# Side-chain swaps in a nanobody directed at CbpM

The starting design was a 115-residue nanobody (VHH) modelled against a largely helical surface of the chaperone modulatory protein CbpM from Alphaproteobacteria. Every structure and every change in binding described here was computed rather than measured in the lab.

Target sequence: MIEHFSEEEVITTITRLSRDQLVRFIEAEFVRPDRSETGYVFRRIDIARLELLCDLSFDLDLDETALGVVISLIDQLHTAHQERLAIERAIQALPADVHARILESLNAS

Starting nanobody: QLQLVESGGGLVQAGGSMRLSCAASRNINPIKWGWHRQAPGKQRELVAKILFGAPLYADSVKGRFTISRDNTKNTVYLQMNSLKVEDTAVYYCAALPLYDLEEYWGQGTQVTVSS

This is the structural model for those sequences.
Amino acid sequence: MIEHFSEEEVITTITRLSRDQLVRFIEAEFVRPDRSETGYVFRRIDIARLELLCDLSFDLDLDETALGVVISLIDQLHTAHQERLAIERAIQALPADVHARILESLNAS
Amino acid sequence: QLQLVESGGGLVQAGGSMRLSCAASRNINPIKWGWHRQAPGKQRELVAKILFGAPLYADSVKGRFTISRDNTKNTVYLQMNSLKVEDTAVYYCAALPLYDLEEYWGQGTQVTVSS
């Protein structure tokens, strides 16, 4: 089941998250929900990100500046990982002997 | 594709101990591991989590439960001591992988504490 959440449903689901805090997270681009004619649309992945932001803010006492740093680094790591996966797919499209030699070289180091 | 599989649940007498395990199907280097539980007729609630290596506990289990991890086995554990009837629930493992930025959930394991 694909779940989409309205802003109201987000606040109901994540009880530690106030509406003011949600607006601030969106304005700071810490979370980037989709937009529809009726307002913001949040997906399951957005809920997980909002829960992480709440964990960092409330459990680790990170202020907005620190949240921005952490979220920026996490996003950069995700991007780097996606780039690595793209390279891996490109290598797998090579002839099997080339692919095997590359993998052997990587495992030897 | 990533699967989390809980094990170790079952029946135990009040005052007893039980250890839950949750193994990931591949190396995920998670930002967060979590254990949650859902008793019949109640909402799912957090029990314990490891957030950037720091363990955190719900008040109802502090001092009785211990969360730990073994990164070489892609596994998180929940040691449950001094169990109470109120701890009866289905226990779910959750993980937020560093690279996927998406939270994954196991299918759950039943823990039943009898008086």

Residues are numbered sequentially along each chain, not by an antibody convention.

All three of the nanobody's binding loops (CDRs) reached the target. In CDR1, Ile31 lay against target Ile74, and Lys32 formed a salt bridge with target Asp55. In CDR2, Lys49 paired with target Asp55 and Asp59, close to the like charge of target Arg16. Binder Leu51 rested on target Asp55 and Leu60, binder Phe52 on target Leu56, and binder Leu56 on target Asp59.

From CDR3, Leu96 met target Leu52, Leu98 met target Leu77, and Leu101 covered target Ile74 and His78. Binder Tyr99 leaned on target His81 and made a backbone hydrogen bond to target His78, while binder Glu103 sat near the similarly charged target Glu51. Each variant was built on the best design so far, the incumbent, and compared with it.

## D100T

The CDR3 swap D100T was predicted to be harmless but brought no gain, so the starting design remained the incumbent. Binder Asp100 had only grazed target His78, and threonine did the same. The negative charge at this peripheral site seemed to matter little.

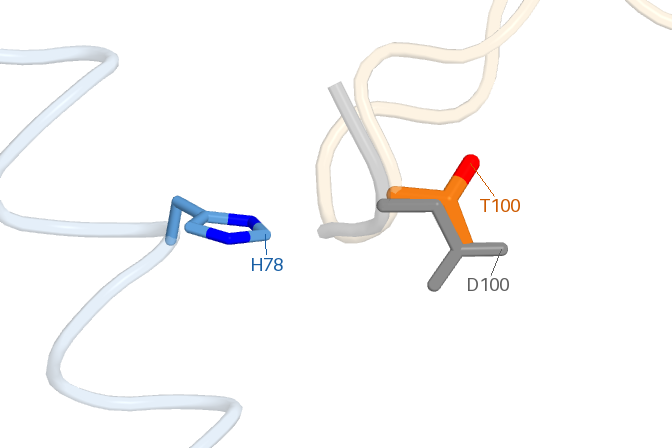
D100T beside target His78, with the old side chain in gray, the new one in orange and the target's residues in blue. In every panel, a dashed line is a polar contact in that particular model; the description keeps to bonds found in a majority of the models.

## F52V

In CDR2, F52V performed about as well as the incumbent in silico and was not kept. Where the phenylalanine had lain against target Leu56, valine met target Leu60, and binder Leu101 lost its contact with target His78. One nonpolar contact may have roughly substituted for another.

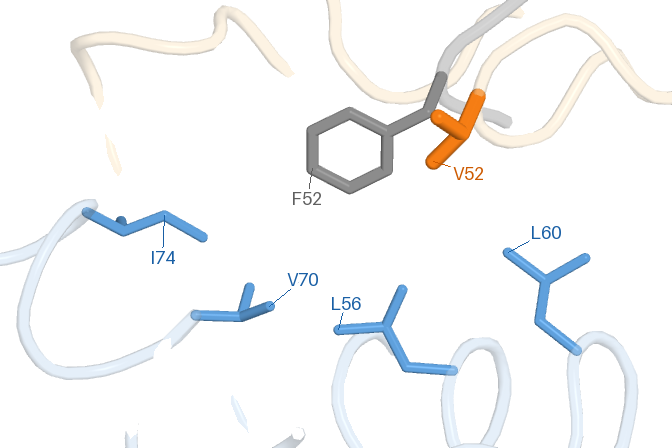
F52V among target Leu56, Leu60, Val70 and Ile74.

## L56V

The CDR2 swap L56V was computed to be favorable, and this variant became the incumbent. Both leucine and valine rested against target Asp59, so the contacts did not explain the gain. A shorter, less flexible side chain may have been easier to accommodate beside that aspartate.

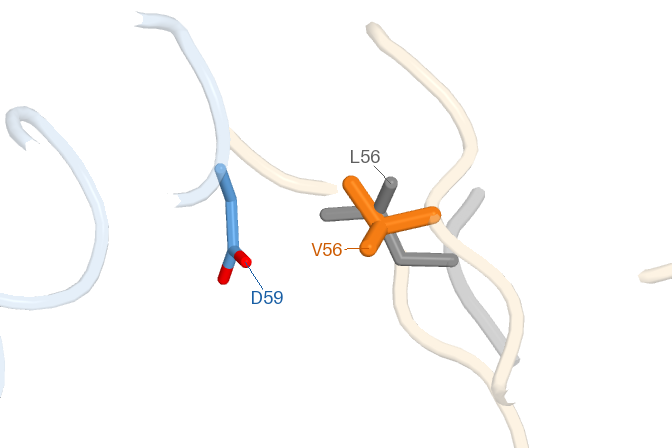
L56V next to target Asp59.

## F52R and D100W

When F52R in CDR2 was combined with D100W in CDR3, the modelled interface deteriorated sharply, and the pair was dropped. Binder Phe52 had contacted target Leu56, and binder Asp100 had brushed target His78, but the variant could not be placed reliably on the target. Arginine may have brought a charge into nonpolar surroundings, or tryptophan may have been too bulky. Neither swap was tested alone.

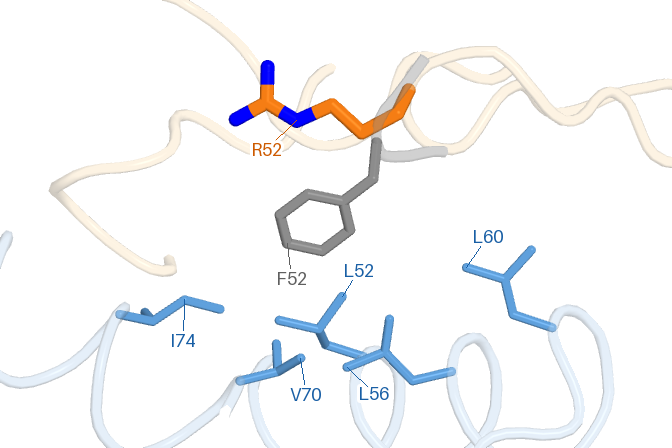
F52R with target Leu52, Leu56, Leu60, Val70 and Ile74.

## V56W

The CDR2 variant V56W underperformed in silico, so valine stayed. Binder Val56 had sat against target Asp59, whereas the much larger tryptophan hardly touched it. Since valine had also surpassed leucine, the position appeared to suit a compact side chain.

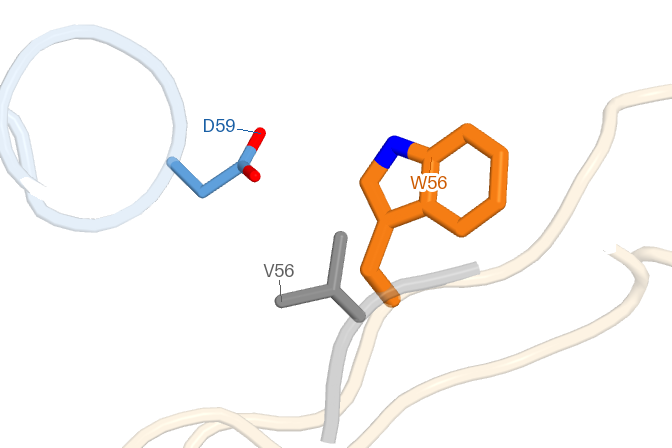
V56W alongside target Asp59.

## L51H

L51H, also in CDR2, was predicted to destabilize the complex severely and was set aside. Binder Leu51 had spanned target Asp55 and Leu60, and with histidine no dependable binding arrangement emerged. A flat, polar ring was probably a poor substitute for an aliphatic side chain where the target's acidic and hydrophobic surfaces met.

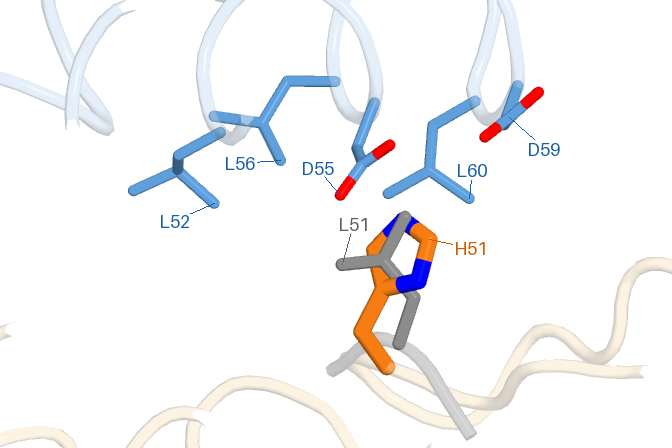
L51H amid target Leu52, Asp55, Leu56, Asp59 and Leu60.

## L101F

The CDR3 swap L101F was computed to be neutral, and the incumbent stood. Binder Leu101 had been touching target Ile74, and phenylalanine kept that contact while reaching target Ile45. However, binder Ile31 parted from target Ile74, and binder Leu96 from target Leu52. The ring's extra reach may have been offset by these losses.

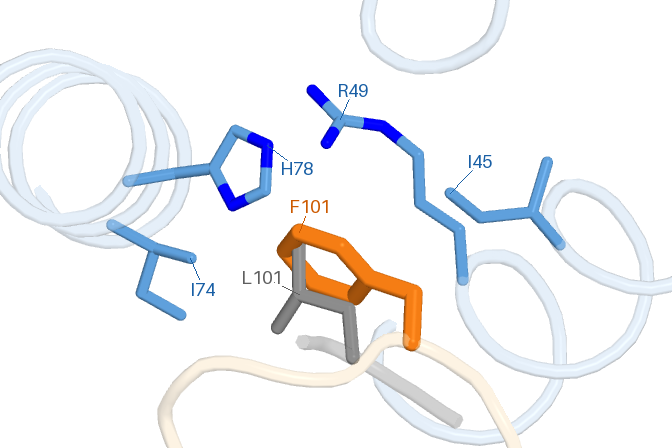
L101F with target Ile45, Arg49, Ile74 and His78.

## F52L and A54V

With F52L and A54V together in CDR2, the modelled interface improved, and both swaps joined L56V in the incumbent. Binder Leu52 retained the phenylalanine's contact with target Leu56, while binder Val54 settled onto target Leu60, which alanine had scarcely reached. Elsewhere, binder Leu51 added a contact with target Leu56, and binder Leu98 gained both packing and a backbone hydrogen bond with target His78.

Trimming one hydrophobic side chain while enlarging another plausibly fitted the loop more closely to the target's leucines. The gain could not be assigned to either swap individually.

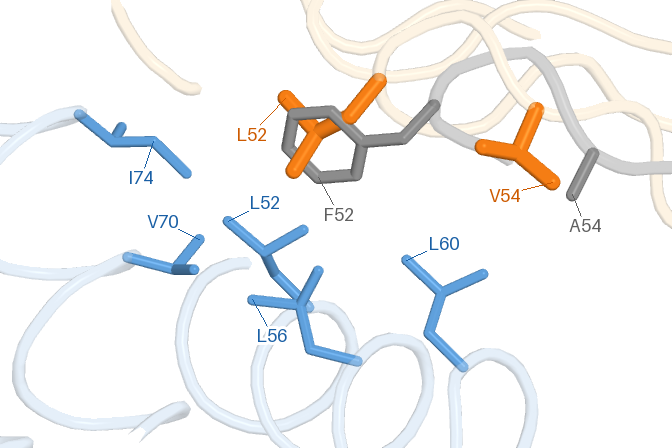
F52L and A54V with target Leu52, Leu56, Leu60, Val70 and Ile74.

## L96E

In CDR3, L96E was predicted to be harmful and was not carried forward. Binder Leu96 had rested on target Leu52, but glutamate found no lasting partner. Binder Ile31 also lost target Ile74, and binder Leu98 lost its packing and hydrogen bond with target His78. A carboxylate is costly to remove from water, and a leucine surface presumably offered nothing in return.

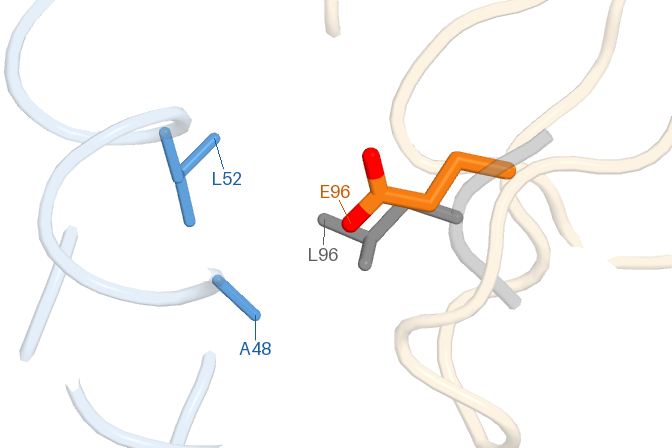
L96E near target Ala48 and Leu52.

## K32F and Y99D

Pairing K32F in CDR1 with Y99D in CDR3 was computed to be unfavorable, leaving the incumbent in place. The salt bridge from binder Lys32 to target Asp55 gave way to a glancing touch by phenylalanine. Binder Asp99 kept the backbone hydrogen bonds that tyrosine by then made to target His78 and Gln82, and it also lay against target His81. Binder Glu102 lost contact with target Ile45. The broken salt bridge was a likely cause, although the two swaps were not separated.

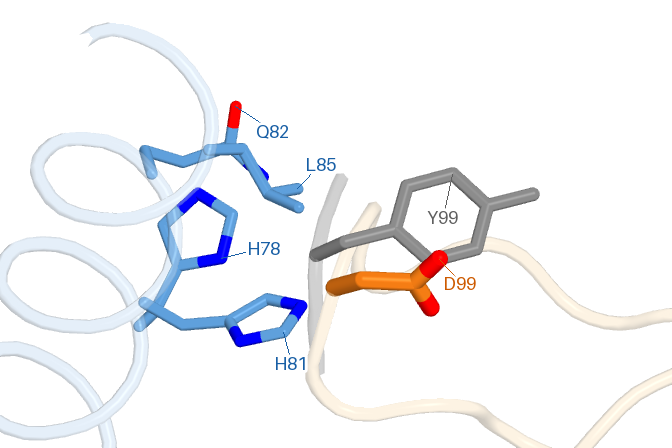
Y99D beside target His78, His81, Gln82 and Leu85.

## Y99T and E102A

The CDR3 swaps Y99T and E102A were together predicted to be harmless, with no advantage, and were not adopted. Binder Thr99 preserved the backbone hydrogen bonds to target His78 and Gln82 and added packing against target His81. Binder Ala102 gave up the glutamate's contact with target Ile45. Main-chain bonding needs no aromatic ring, which may explain why the tyrosine could be replaced.

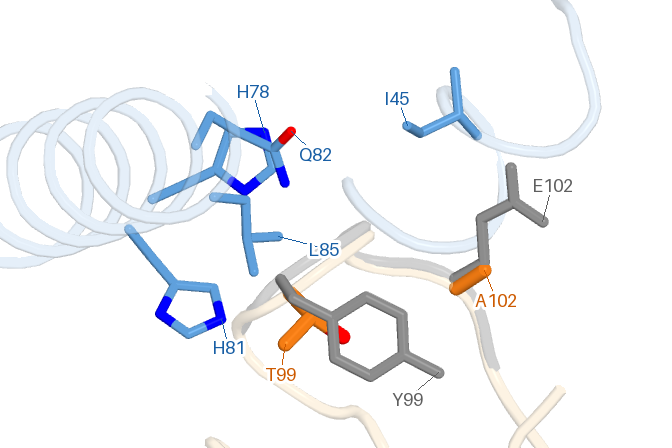
Y99T and E102A with target Ile45, His78, His81, Gln82 and Leu85.

## V56W alongside Leu52 and Val54

Repeated on the incumbent that now carried F52L and A54V, V56W underperformed by a wide margin in silico and was discarded. Tryptophan again only skimmed target Asp59, against which valine had packed. This time contacts were also lost in CDR3: binder Leu98 no longer touched or hydrogen-bonded to target His78, and binder Tyr99 lost its backbone bond to target Gln82. Bulk in one loop had apparently disturbed the seating of another.

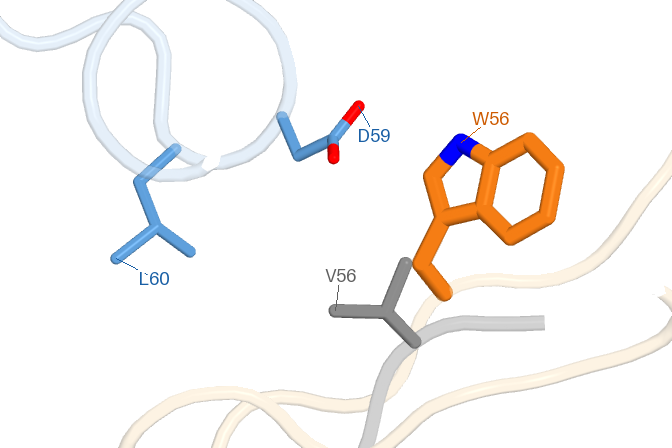
V56W near target Asp59 and Leu60.

## L96E and L98Q

The CDR3 combination of L96E and L98Q was predicted to destabilize the complex greatly, and both leucines were retained. Binder Glu96 again failed to replace the contact with target Leu52. Binder Gln98 still met target Leu77 but lost the packing and backbone hydrogen bond with target His78. The binder's Tyr99, Leu101 and Glu102 also let go of target Gln82, His78 and Ile45, respectively.

The setback exceeded that of L96E alone on the same incumbent. This suggested that a polar amide at position 98 added to the damage, at least once Leu96 was gone.

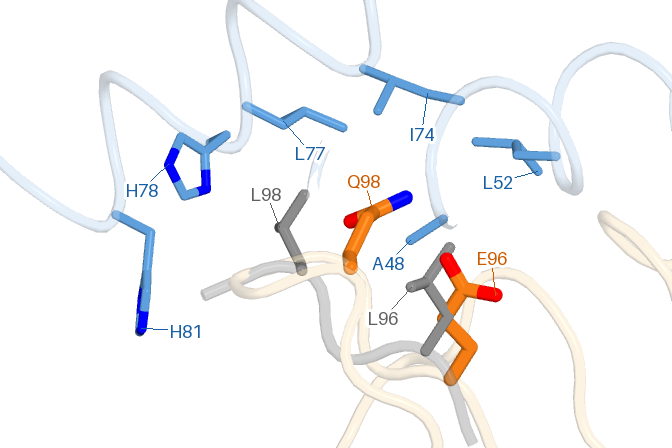
L96E and L98Q with target Ala48, Leu52, Ile74, Leu77, His78 and His81.

## L51D

The CDR2 swap L51D was computed to be strongly unfavorable and was rejected. Binder Leu51 had been nestled against target Asp55, Leu56 and Leu60, whereas the aspartate variant had no trustworthy placement. The swap removed nonpolar surface and probably brought a negative charge near target Asp55 and Asp59. Because histidine had also fared very poorly, loss of the leucine's hydrophobic fit was the simplest shared explanation.

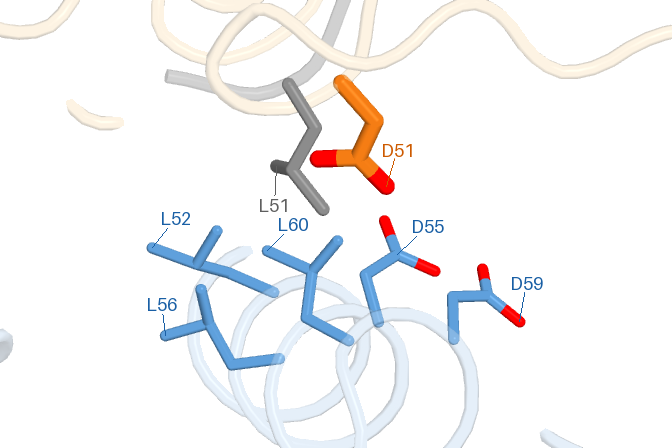
L51D among target Leu52, Asp55, Leu56, Asp59 and Leu60.

## K32I and L98H

With K32I in CDR1 and L98H in CDR3, the modelled interface deteriorated, and neither swap was kept. Binder Ile32 made only marginal contact with target Asp55, the lysine's salt-bridge partner. Binder His98 lay against target Ile74 and His78 and hydrogen-bonded to the latter, but lacked the leucine's contact with target Leu77.

The nanobody also shifted. Its Tyr99 traded the backbone bond to target His78 for packing on target Ile45 and Ala48 and a hydrogen bond to target Arg49, while its Ile31 and Leu96 left target Ile74 and Leu52, respectively. The new contacts seemingly did not repay the lost ones, though each swap's share was unresolved.

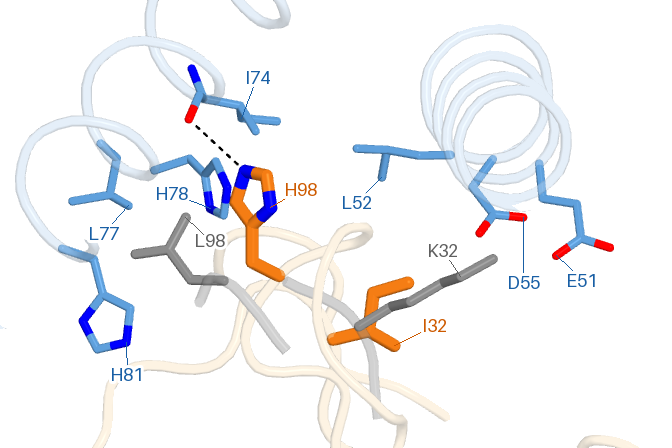
K32I and L98H with target Glu51, Leu52, Asp55, Ile74, Leu77, His78 and His81.

## K49G

K49G in CDR2 was predicted to be harmful, so the lysine remained. Binder Lys49 had formed salt bridges with target Asp55 and Asp59, while glycine made no persistent contact. Any relief from repulsion by target Arg16 appeared too small to compensate, and glycine may also have loosened the backbone.

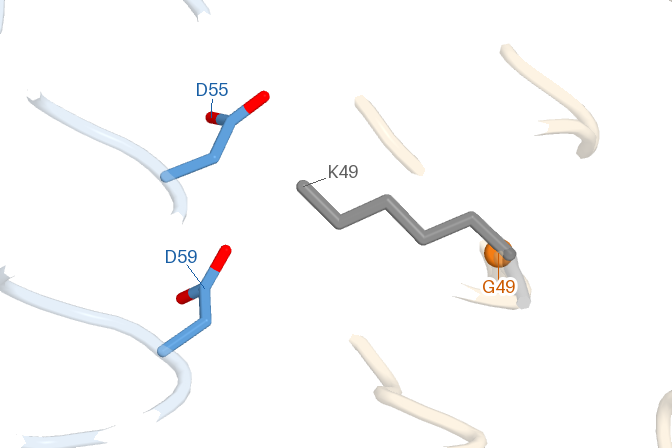
K49G opposite target Asp55 and Asp59.

## N29I

The CDR1 variant N29I outperformed the incumbent in silico and replaced it. Binder Asn29 had made no consistent contact with the target. Isoleucine lightly touched target His81, and binder Leu101 regained its packing against target Ile74. So faint a direct contact hardly explained the result, and the benefit may have come partly from how the loops settled.

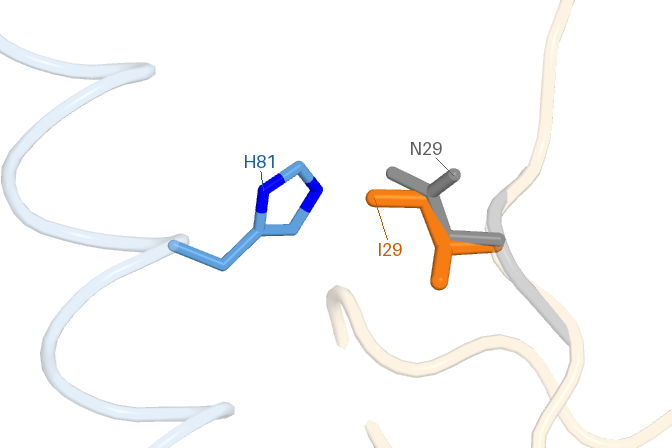
N29I close to target His81.

## The design carrying N29I, F52L, A54V and L56V

The best design overall combined these four swaps. It far outperformed the starting nanobody in silico, and its interface was predicted with confidence.

Final nanobody: QLQLVESGGGLVQAGGSMRLSCAASRNIIPIKWGWHRQAPGKQRELVAKILLGVPVYADSVKGRFTISRDNTKNTVYLQMNSLKVEDTAVYYCAALPLYDLEEYWGQGTQVTVSS

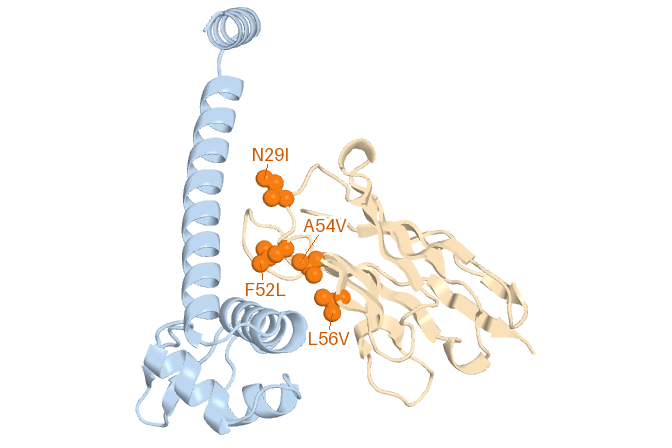
The whole final complex, with the target in pale blue, the binder in pale orange and the side chains changed by N29I, F52L, A54V and L56V as orange spheres.

## What CbpM asked of a binder

The predictions favored positive charge opposite target Asp55 and Asp59, supplied by binder Lys32 and Lys49. Every variant lacking either lysine lost ground, although Lys32 was only ever changed alongside another residue.

Around those salt bridges, they favored aliphatic packing: binder Leu51, Leu52 and Val54 over target Leu56, Leu60 and Ile74, binder Leu96 on target Leu52, and binder Leu98 on target Leu77, His78 and His81. Binder Ile31, which was never varied, and Leu101 added cover on target Ile74. Compact valine was preferred at binder position 56, and isoleucine over asparagine at position 29. Backbone hydrogen bonds from binder positions 98 and 99 tied CDR3 to target His78 and Gln82, while the side chains at 99 through 102 tolerated some changes without gain.

The predictions argued against polar or charged replacements for binder Leu51, glutamate at 96 (especially with glutamine at 98), tryptophan at 56, and arginine at 52 combined with tryptophan at 100. Overall, they favored moderately sized, well-fitted hydrophobic side chains around intact salt bridges.